# Reshaping a nanobody against an EthD domain-containing protein

The target was an EthD domain-containing protein from an Actinomycetes bacterium.

Target sequence: MTVKVHIWLRRKEGISPEDFREYWVNTHAPISRDGYEHLKGYDIHLVTKVPRDAEAPYDGLAVLTWEDRDGFGADMQSEVAKQGTDDLANFTSASGLLFVEEIPVK

Starting nanobody, numbered sequentially along the chain: QVQLQESGGGLVQAGGSLRLSCAASGQTFSLLGAGWFRQAPGKEREFVALIFPAIDFTYYADSVQGRFTISRDNAETTVYLQMNSLKPEDTAVYYCAARDFFFGPDGPPKDYWGQGTQVTVSS

Predicted starting complex, target first:
């Protein structure tokens, strides 16, 4: 059974959107991308525009995918999971994780 | 914010059983994962068992698979470790842990650890 999670992130106060993107892509994401033995997918979705200057719920969304529960469990108990979680403080002010079901409708 | 307290440790003969409990205060185990780790004298802390209640999933270290069972109560305020067929090699301080992936006004995400409970298995 596939495991898919969404991790929403808010940018740390005092860093630019450009620095937030740079750190995430080049420093933070590689921790999980290279360290999780069983990770199948990792996509970054950056918020670029918010209509009417409304307050966005987050600045970016990570979408991570494992093919099965055993791979997810193995990776989540690893030191890589701790390293990734600890690293959030370097570029985010808030984050949260959601387990999701992907339903392709097109 | 979350405090964890282990109980149920003690002295048991090889082949016996013990049930450890980890009570959470302040929040439930709706945090993404909870688990048990152990540390024998002079050794590094090692992983024992993990539960992800949100997806009804458990995962075990090879050394305990088939002998130990992690579970939770319905209110998700307590996580259990049922330890059967105990061996002298299982002697260790057992720690309950939880990982919070939520980063909010109270600061960055944290690992929460209990104080530990001693399990001693005599031959």
């Amino acid at each position: 059974m596939t495991v898919k999670v969404h991790i929403w992130l808010r940018r740390k106060e005092g860093i630019s959107p450009e620095d937030f993107r740079e750190y995430w892509v080049n420093t933070h994401a590689p921790i999980s991308r290279d360290g999780y033995e069983h990770l199948k997918g990792y996509d970054i979705h950056l918020v670029t525009k918010v209509p009417r200057d409304a307050e966005a719920p987050y600045d970016g969304l990570a979408v991570l995918t494992w093919e099965d529960r055993d791979g997810f469990g193995a990776d989540m108990q690893s030191e890589v999971a701790k390293q990734g979680t600890d690293d959030l403080a370097n570029f985010t002010s808030a984050s949260g994780l959601l387990f999701v079901e992907e339903i392709p409708v097109k | 914010q979350v405090q964890l307290q282990e109980s149920g440790g003690g002295l048991v003969q090889a082949g016996g059983s013990l049930r450890l409990s980890c009570a959470a205060s302040g929040q439930t185990f709706s945090l993404l994962g909870a688990g048990w780790f152990r540390q024998a004298p002079g050794k590094e802390r090692e992983f024992v068992a993990l539960i992800f209640p949100a997806i009804d999933f458990t995962y075990y270290a090879d050394s305990v698979q088939g002998r130990f069972t992690i579970s939770r109560d319905n209110a998700e305020t307590t996580v259990y470790l049922q330890m059967n067929s105990l061996k002298p090699e299982d002697t260790a301080v057992y720690y309950c842990a939880a990982r919070d992936f939520f980063f909010g006004p109270d600061g960055p995400p944290k690992d929460y650890w209990g104080q530990g409970t001693q399990v001693t298995v005599s031959s």

Every structure and every change in binding described here was predicted, and none was measured.

## Trial 1: Asp56→Trp

The binder's Asp56, in CDR2, hydrogen-bonded through its backbone to target Arg69. With Trp there, the complex was predicted to form less readily, and the starting design remained the current lead. The variant had no reliable placement. A large indole may fit poorly where a small acid sat near an arginine.

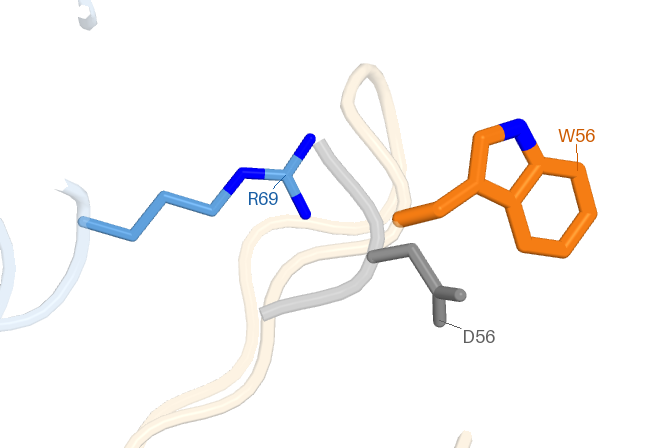
Asp56→Trp beside target Arg69, with the old side chain gray, the new one orange and target residues blue. The close-ups each come from a single predicted structure, whose polar contacts are dashed; a bond that most other predictions lack is treated as absent in the text.

## Trial 2: Phe52→Lys

Phe52, also in CDR2, lay against the target's Phe72, Met76 and Phe99. The Lys variant was predicted to lose a great deal of affinity and was dropped. Its position on the target was uncertain, but putting a charge into such a hydrophobic patch was probably costly.

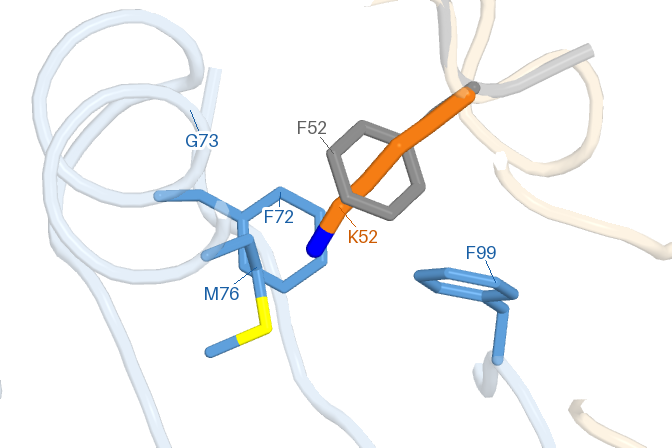
Phe52→Lys laid onto the earlier pose, with target Phe72, Gly73, Met76 and Phe99.

## Trial 3: Leu50→Ser + Phe57→Trp + Phe101→Gln + Phe103→Tyr

In CDR2, Leu50 grazed target Gly73 and Met76, and Phe57 rested on target Arg69 and Gly73. In CDR3, Phe101 touched target Leu97, while Phe103 spread over target Leu88, Ala89 and Thr92 through Ser95, pairing backbones with Ser95. In silico, the combination lowered affinity, and it was not kept. No dependable pose emerged, and no single change could be blamed.

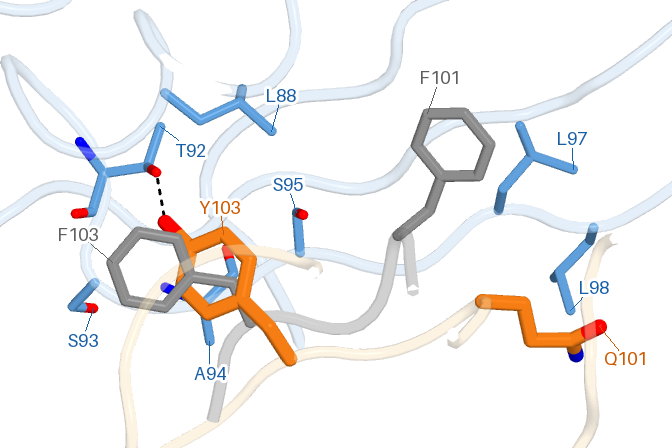
Phe103→Tyr and Phe101→Gln, with target Leu88, Thr92 through Ser95, Leu97 and Leu98.

## Trial 4: Phe57→His

This change put a smaller, polar ring where the binder's Phe57 met target Arg69 and Gly73. The variant was about equal to the current lead in predicted binding, so Phe stayed. His57 still leaned on Arg69 and added a hydrogen bond to target Asp70, while binder Phe52 picked up Gly73. Either flat ring seemed to serve at this partly charged helical surface.

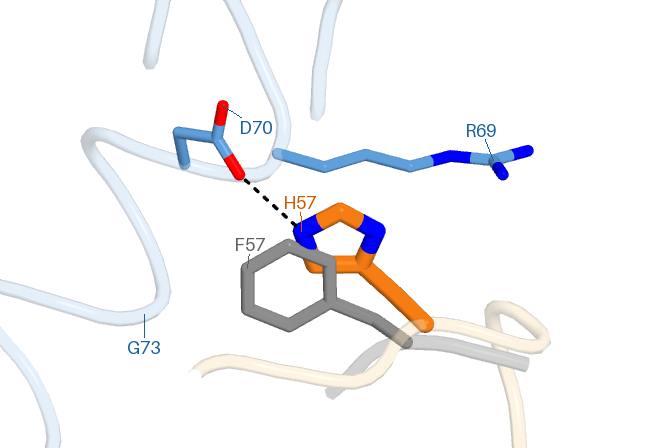
Phe57→His with target Arg69, Asp70 and Gly73.

## Trial 5: Phe57→Gln + Phe101→Thr

Two binder rings were replaced: Phe57, over target Arg69 and Gly73, and Phe101, against target Leu97. The complex was expected to form less readily, and both changes were discarded. The variant could not be placed with confidence. Lost ring packing at either site might account for the result.

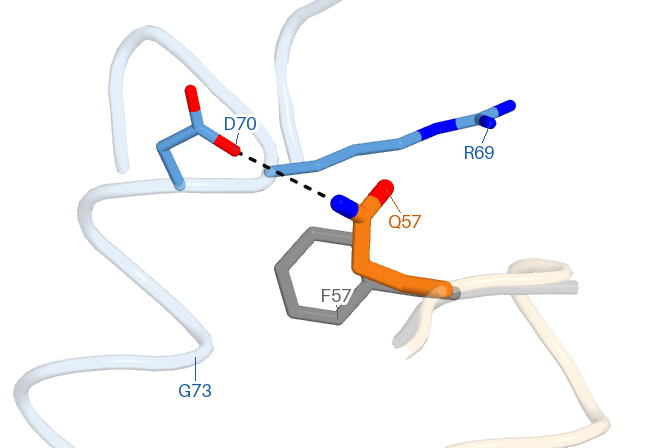
Phe57→Gln with target Arg69, Asp70 and Gly73.

## Trial 6: Asp100→Asn + Phe101→His + Phe103→Ser + Pro108→Val

All four changes fell in CDR3. Asp100 brushed target Thr85 and Pro108 brushed target Ala89; Phe101 lay on target Leu97, and Phe103 covered the target from Leu88 to Ser95. The variant gained predicted affinity and became the current lead.

His101 retained Leu97, but Asn100 held no consistent contact, Ser103 only grazed target Trp8, and Val108 lightly met target Ala89, Ser93 and Ala94. Binder Arg99 gained packing on Thr85, while Pro109 moved from Thr85 to Leu88. These contacts did not explain the gain, though they showed that the broad footprint of Phe103 was dispensable in this combination.

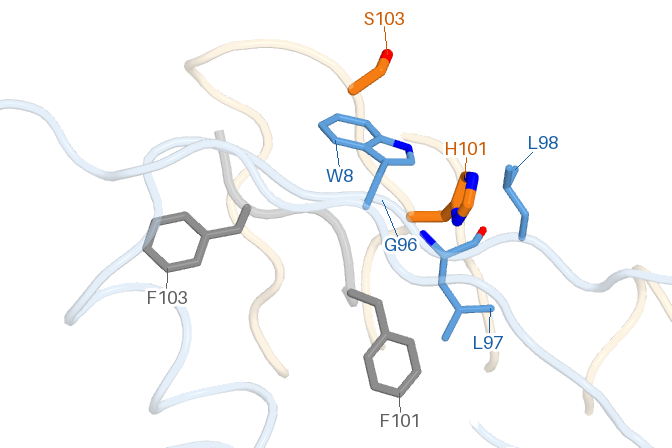
Phe103→Ser and Phe101→His, with the old binder laid onto the new pose, near target Trp8, Gly96, Leu97 and Leu98.

## Trial 7: Arg99→Gln + His101→Arg + Val108→Leu + Lys110→Tyr

The binder's Arg99 lay along target Ala81 and Thr85, hydrogen-bonding to the latter, and His101 touched target Leu97. Val108 skimmed target Ala89, Ser93 and Ala94, and Lys110 skimmed Thr85. Together, the changes sharply lowered computed affinity and were rejected. There was no trustworthy pose; losing Arg99's hold on the helix was one possible cause among several.

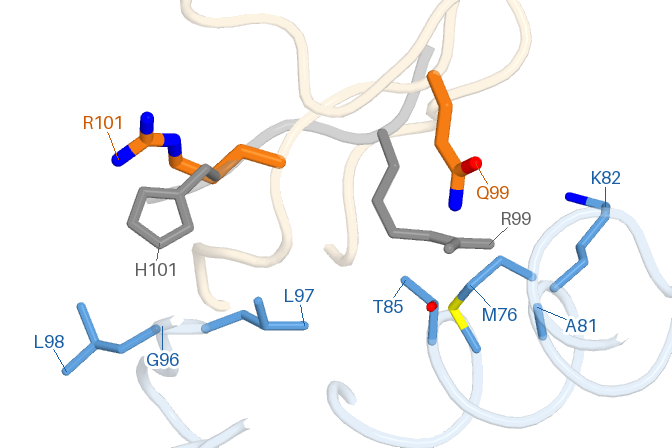
Arg99→Gln and His101→Arg, with target residues including Ala81, Lys82, Thr85 and Leu97.

## Trial 8: Phe57→Thr

In the current lead, Phe57 covered target Arg69, Phe72 and Gly73. The Thr variant was a far weaker binder by prediction and was set aside. It had no well-defined pose. Since His had been tolerated, the likely problem was shape: a short, branched side chain cannot lie across a helix as a ring does.

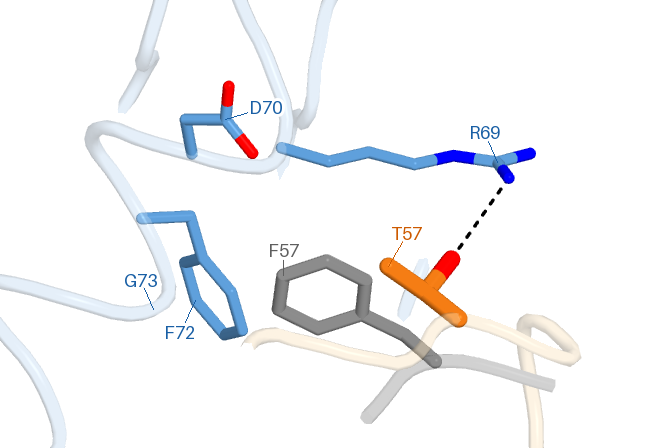
Phe57→Thr with target Arg69, Asp70, Phe72 and Gly73.

## Trial 9: Leu32→Phe + Pro109→Val

Leu32, in CDR1, sat against target Leu97 and Phe99, and Pro109, in CDR3, against target Leu88. With both changes, the complex was predicted to form much more readily, and this design became the current lead.

Phe32 made no persistent contact in this model, and Val109 touched target Thr85. Elsewhere, binder Phe102 reached target Trp8, and two backbone pairings appeared: binder His101 with target Leu97, and binder Gly107 with target Ser93. Removing the proline may have freed CDR3 to settle along this strand, although the trial could not separate the two changes.

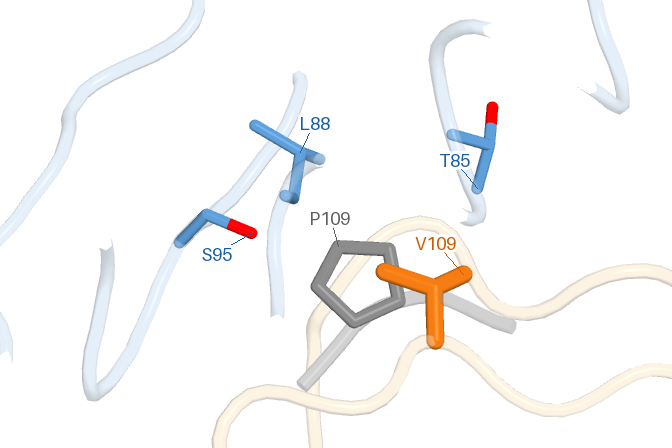
Pro109→Val with target Thr85, Leu88 and Ser95.

## Trial 10: Phe52→His + Gly104→Ile + Gly107→Pro + Asp111→Leu

Binder Phe52 occupied the patch formed by target Phe72, Met76 and Phe99. In CDR3, Gly107 paired backbones with target Ser93, Gly104 grazed that residue, and Asp111 grazed target Lys82. The variant lost much of its predicted affinity and was not retained. No reliable pose was found. Proline lacks a backbone NH and both glycine replacements restrict the loop, but a more polar ring at 52 could also have mattered.

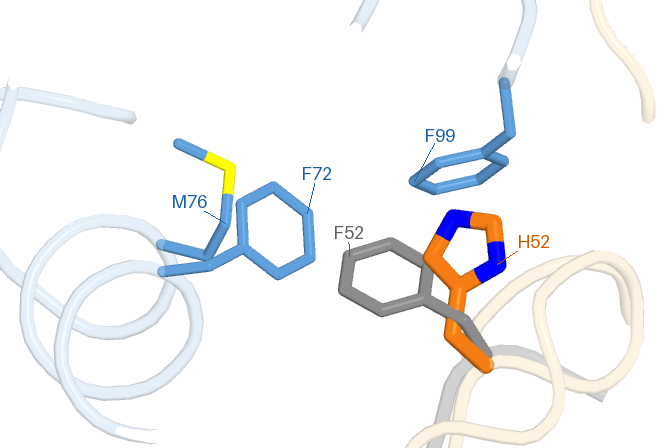
Phe52→His laid onto the earlier pose, with target Phe72, Met76 and Phe99.

## Trial 11: Ser103→Gln

By now, the binder's Ser103 made hydrogen bonds to the backbone of target Ser95, including one from its own backbone. In silico, Gln raised affinity, and the variant became the current lead.

Gln103 itself had no lasting target contact. Instead, binder Phe32 gained target Val5 and Phe72, and binder Arg99 bonded to the backbone of target Ala81. The Gly107 pairing with Ser93 and the Val109 contact with Thr85 disappeared. The benefit was probably indirect, arising from a reseating of the loops.

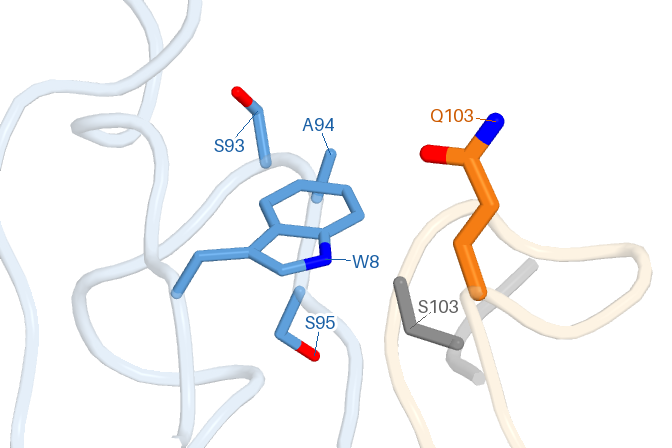
Ser103→Gln with target Trp8, Ser93, Ala94 and Ser95.

## Trial 12: Phe32→Asn + Phe52→Met + Phe57→Trp + Tyr59→Ser

Binder Phe32 touched target Val5, Phe72, Leu97 and Phe99, sharing both phenylalanines with Phe52, which also met Met76. Along the target helix, Phe57 covered Arg69 and Phe72, and Tyr59 covered Asp70, Gly73 and Ala74. The variant was modelled as a much weaker binder and was dropped. Its placement was uncertain; altering four aromatic contacts at once probably disrupted too much packing.

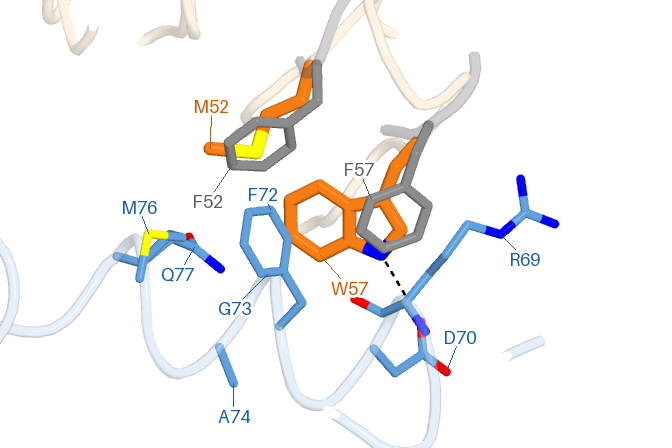
Phe57→Trp and Phe52→Met, with target residues including Arg69, Phe72, Gly73 and Met76.

## Trial 13: Phe52→Leu + Ile55→Glu + Val109→Ala + Asp111→Tyr

Binder Phe52 met target Phe72, Met76 and Phe99, while Ile55 touched Phe99 and bonded through its backbone to target Arg69. Val109 lay along target Ser95 through Leu97, with a backbone hydrogen bond to Ser95. Asp111 touched target Thr85, near the like-charged Asp86. The complex was predicted to form far less readily, so the current lead stood. With no secure pose to inspect, reduced hydrophobic packing at 52, 55 and 109 was only a plausible explanation.

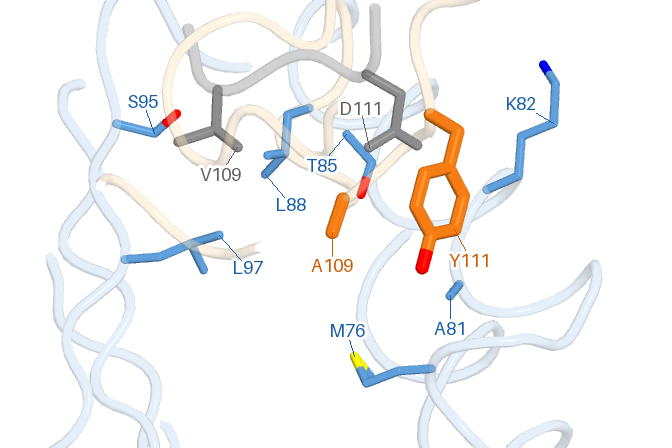
Val109→Ala and Asp111→Tyr laid onto the earlier pose, with target residues including Lys82, Thr85, Ser95 and Leu97.

## Trial 14: Phe32→Trp + Phe52→His + Asp56→Phe + Phe57→Leu

Binder Phe32 and Phe52 together covered target Val5, Phe72, Met76, Leu97 and Phe99. Phe57 rested on target Arg69 and Phe72, and Asp56 just reached Arg69. The variant suffered a large predicted loss of affinity and was discarded. It could not be positioned reliably. Crowding at 32 or 56, polarity at 52 and the missing ring at 57 were all candidates.

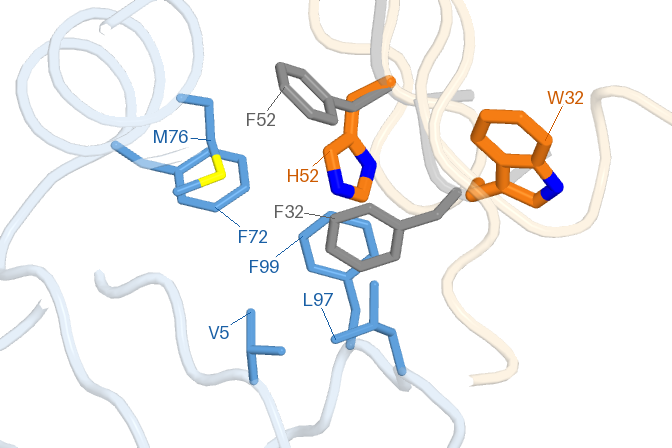
Phe32→Trp and Phe52→His laid onto the earlier pose, with target Val5, Phe72, Met76, Leu97 and Phe99.

## Trial 15: Phe32→Leu + Phe57→Trp

The binder's Phe32 spanned target Val5, Phe72, Leu97 and Phe99, and Phe57 spanned target Arg69 and Phe72. The pair of changes greatly lowered computed affinity and was not kept.

Leu32 retained only Leu97 and Phe99, and Trp57 only Arg69. Binder Leu50 lost target Met76, and binder Arg99 lost its hydrogen bonds to target Ala81 and Thr85. New contacts from Gln103 to target Thr92, Ala94 and Ser95 evidently did not compensate. Both replaced rings had touched Phe72, so uncovering it may have contributed.

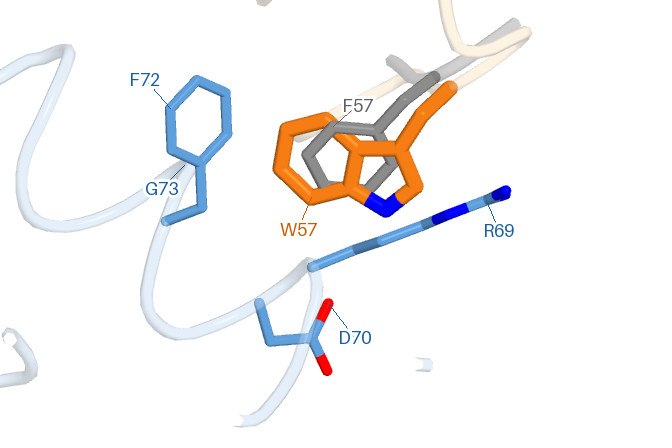
Phe57→Trp with target Arg69, Asp70, Phe72 and Gly73.

## Trial 16: Ala54→Phe

Ala54, in CDR2, set its methyl group against target Phe99. The Phe variant was predicted to be a far weaker binder, and Ala stayed.

The new ring found no stable contact. Binder Phe32 lost target Val5 and Phe72, and Leu50 lost target Met76, although binder Asp56, Phe57 and Val109 gained contacts with target Arg69, Gly73 and Thr85, respectively. The extra bulk probably shifted the nanobody away from its close hydrophobic fit.

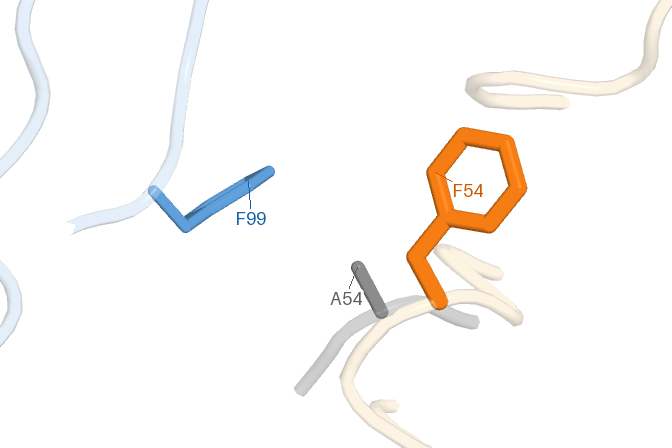
Ala54→Phe with target Phe99.

## Trial 17: Phe32→Leu

This change restored the starting residue where binder Phe32 touched target Val5, Phe72, Leu97 and Phe99. The complex was expected to form much less readily, so Phe was retained.

Leu32 again reached only Leu97 and Phe99. Binder Ala54 lost target Phe99, and binder Arg99 lost both hydrogen bonds, while Asp56 gained a backbone bond to target Arg69. This single change isolated the value of Phe32 in the current lead: its ring probably bridged the target's sheet and helix across a gap that Leu could not span.

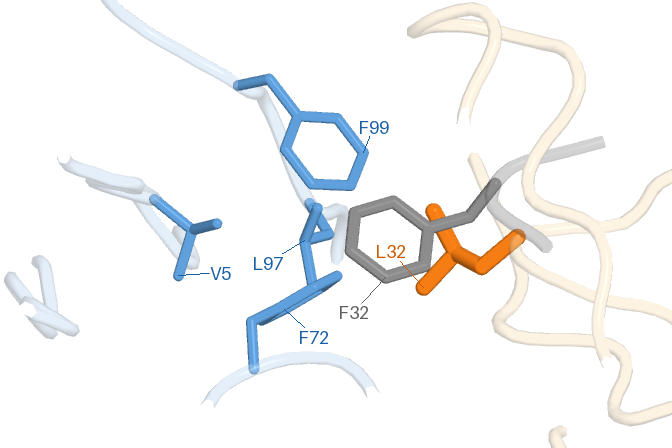
Phe32→Leu with target Val5, Phe72, Leu97 and Phe99.

## The final design and what the target wants

The best design came from trial 11 and carried Leu32→Phe + Asp100→Asn + Phe101→His + Phe103→Gln + Pro108→Val + Pro109→Val. It was predicted to bind far better than the start, with a confidently modelled interface.

Final sequence: QVQLQESGGGLVQAGGSLRLSCAASGQTFSLFGAGWFRQAPGKEREFVALIFPAIDFTYYADSVQGRFTISRDNAETTVYLQMNSLKPEDTAVYYCAARNHFQGPDGVVKDYWGQGTQVTVSS

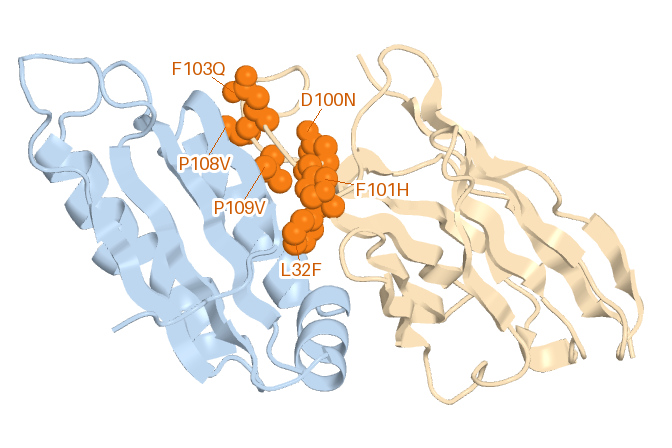
The whole final complex, with the target pale blue, the binder pale orange and side chains that differ from the start as orange spheres.

Above all, the predictions favored close hydrophobic coverage of target Val5, Phe72, Met76, Leu97 and Phe99. Phe at binder positions 32 and 52 supplied it, flanked by Leu50, a small Ala54 and Ile55. Along the target helix from Arg69 to Ala74, they favored a modest flat ring at binder 57, either Phe or His, with Tyr59 alongside.

At the target strand from Ser93 to Leu97, the favored CDR3 relied on backbone hydrogen bonds from His101, Gly107 and Val109, with both Val108 and Val109 packing against the target. Gln was preferred to Ser at 103, apparently indirectly. Binder Arg99 held target Ala81 and Thr85, and framework Arg45 formed a salt bridge with target Glu79, though neither was tested alone.

The clearest things to avoid, according to the predictions, were Leu in place of Phe at binder 32, a charge such as Lys at 52, bulky rings at 54 or 56, and a short side chain such as Thr at 57.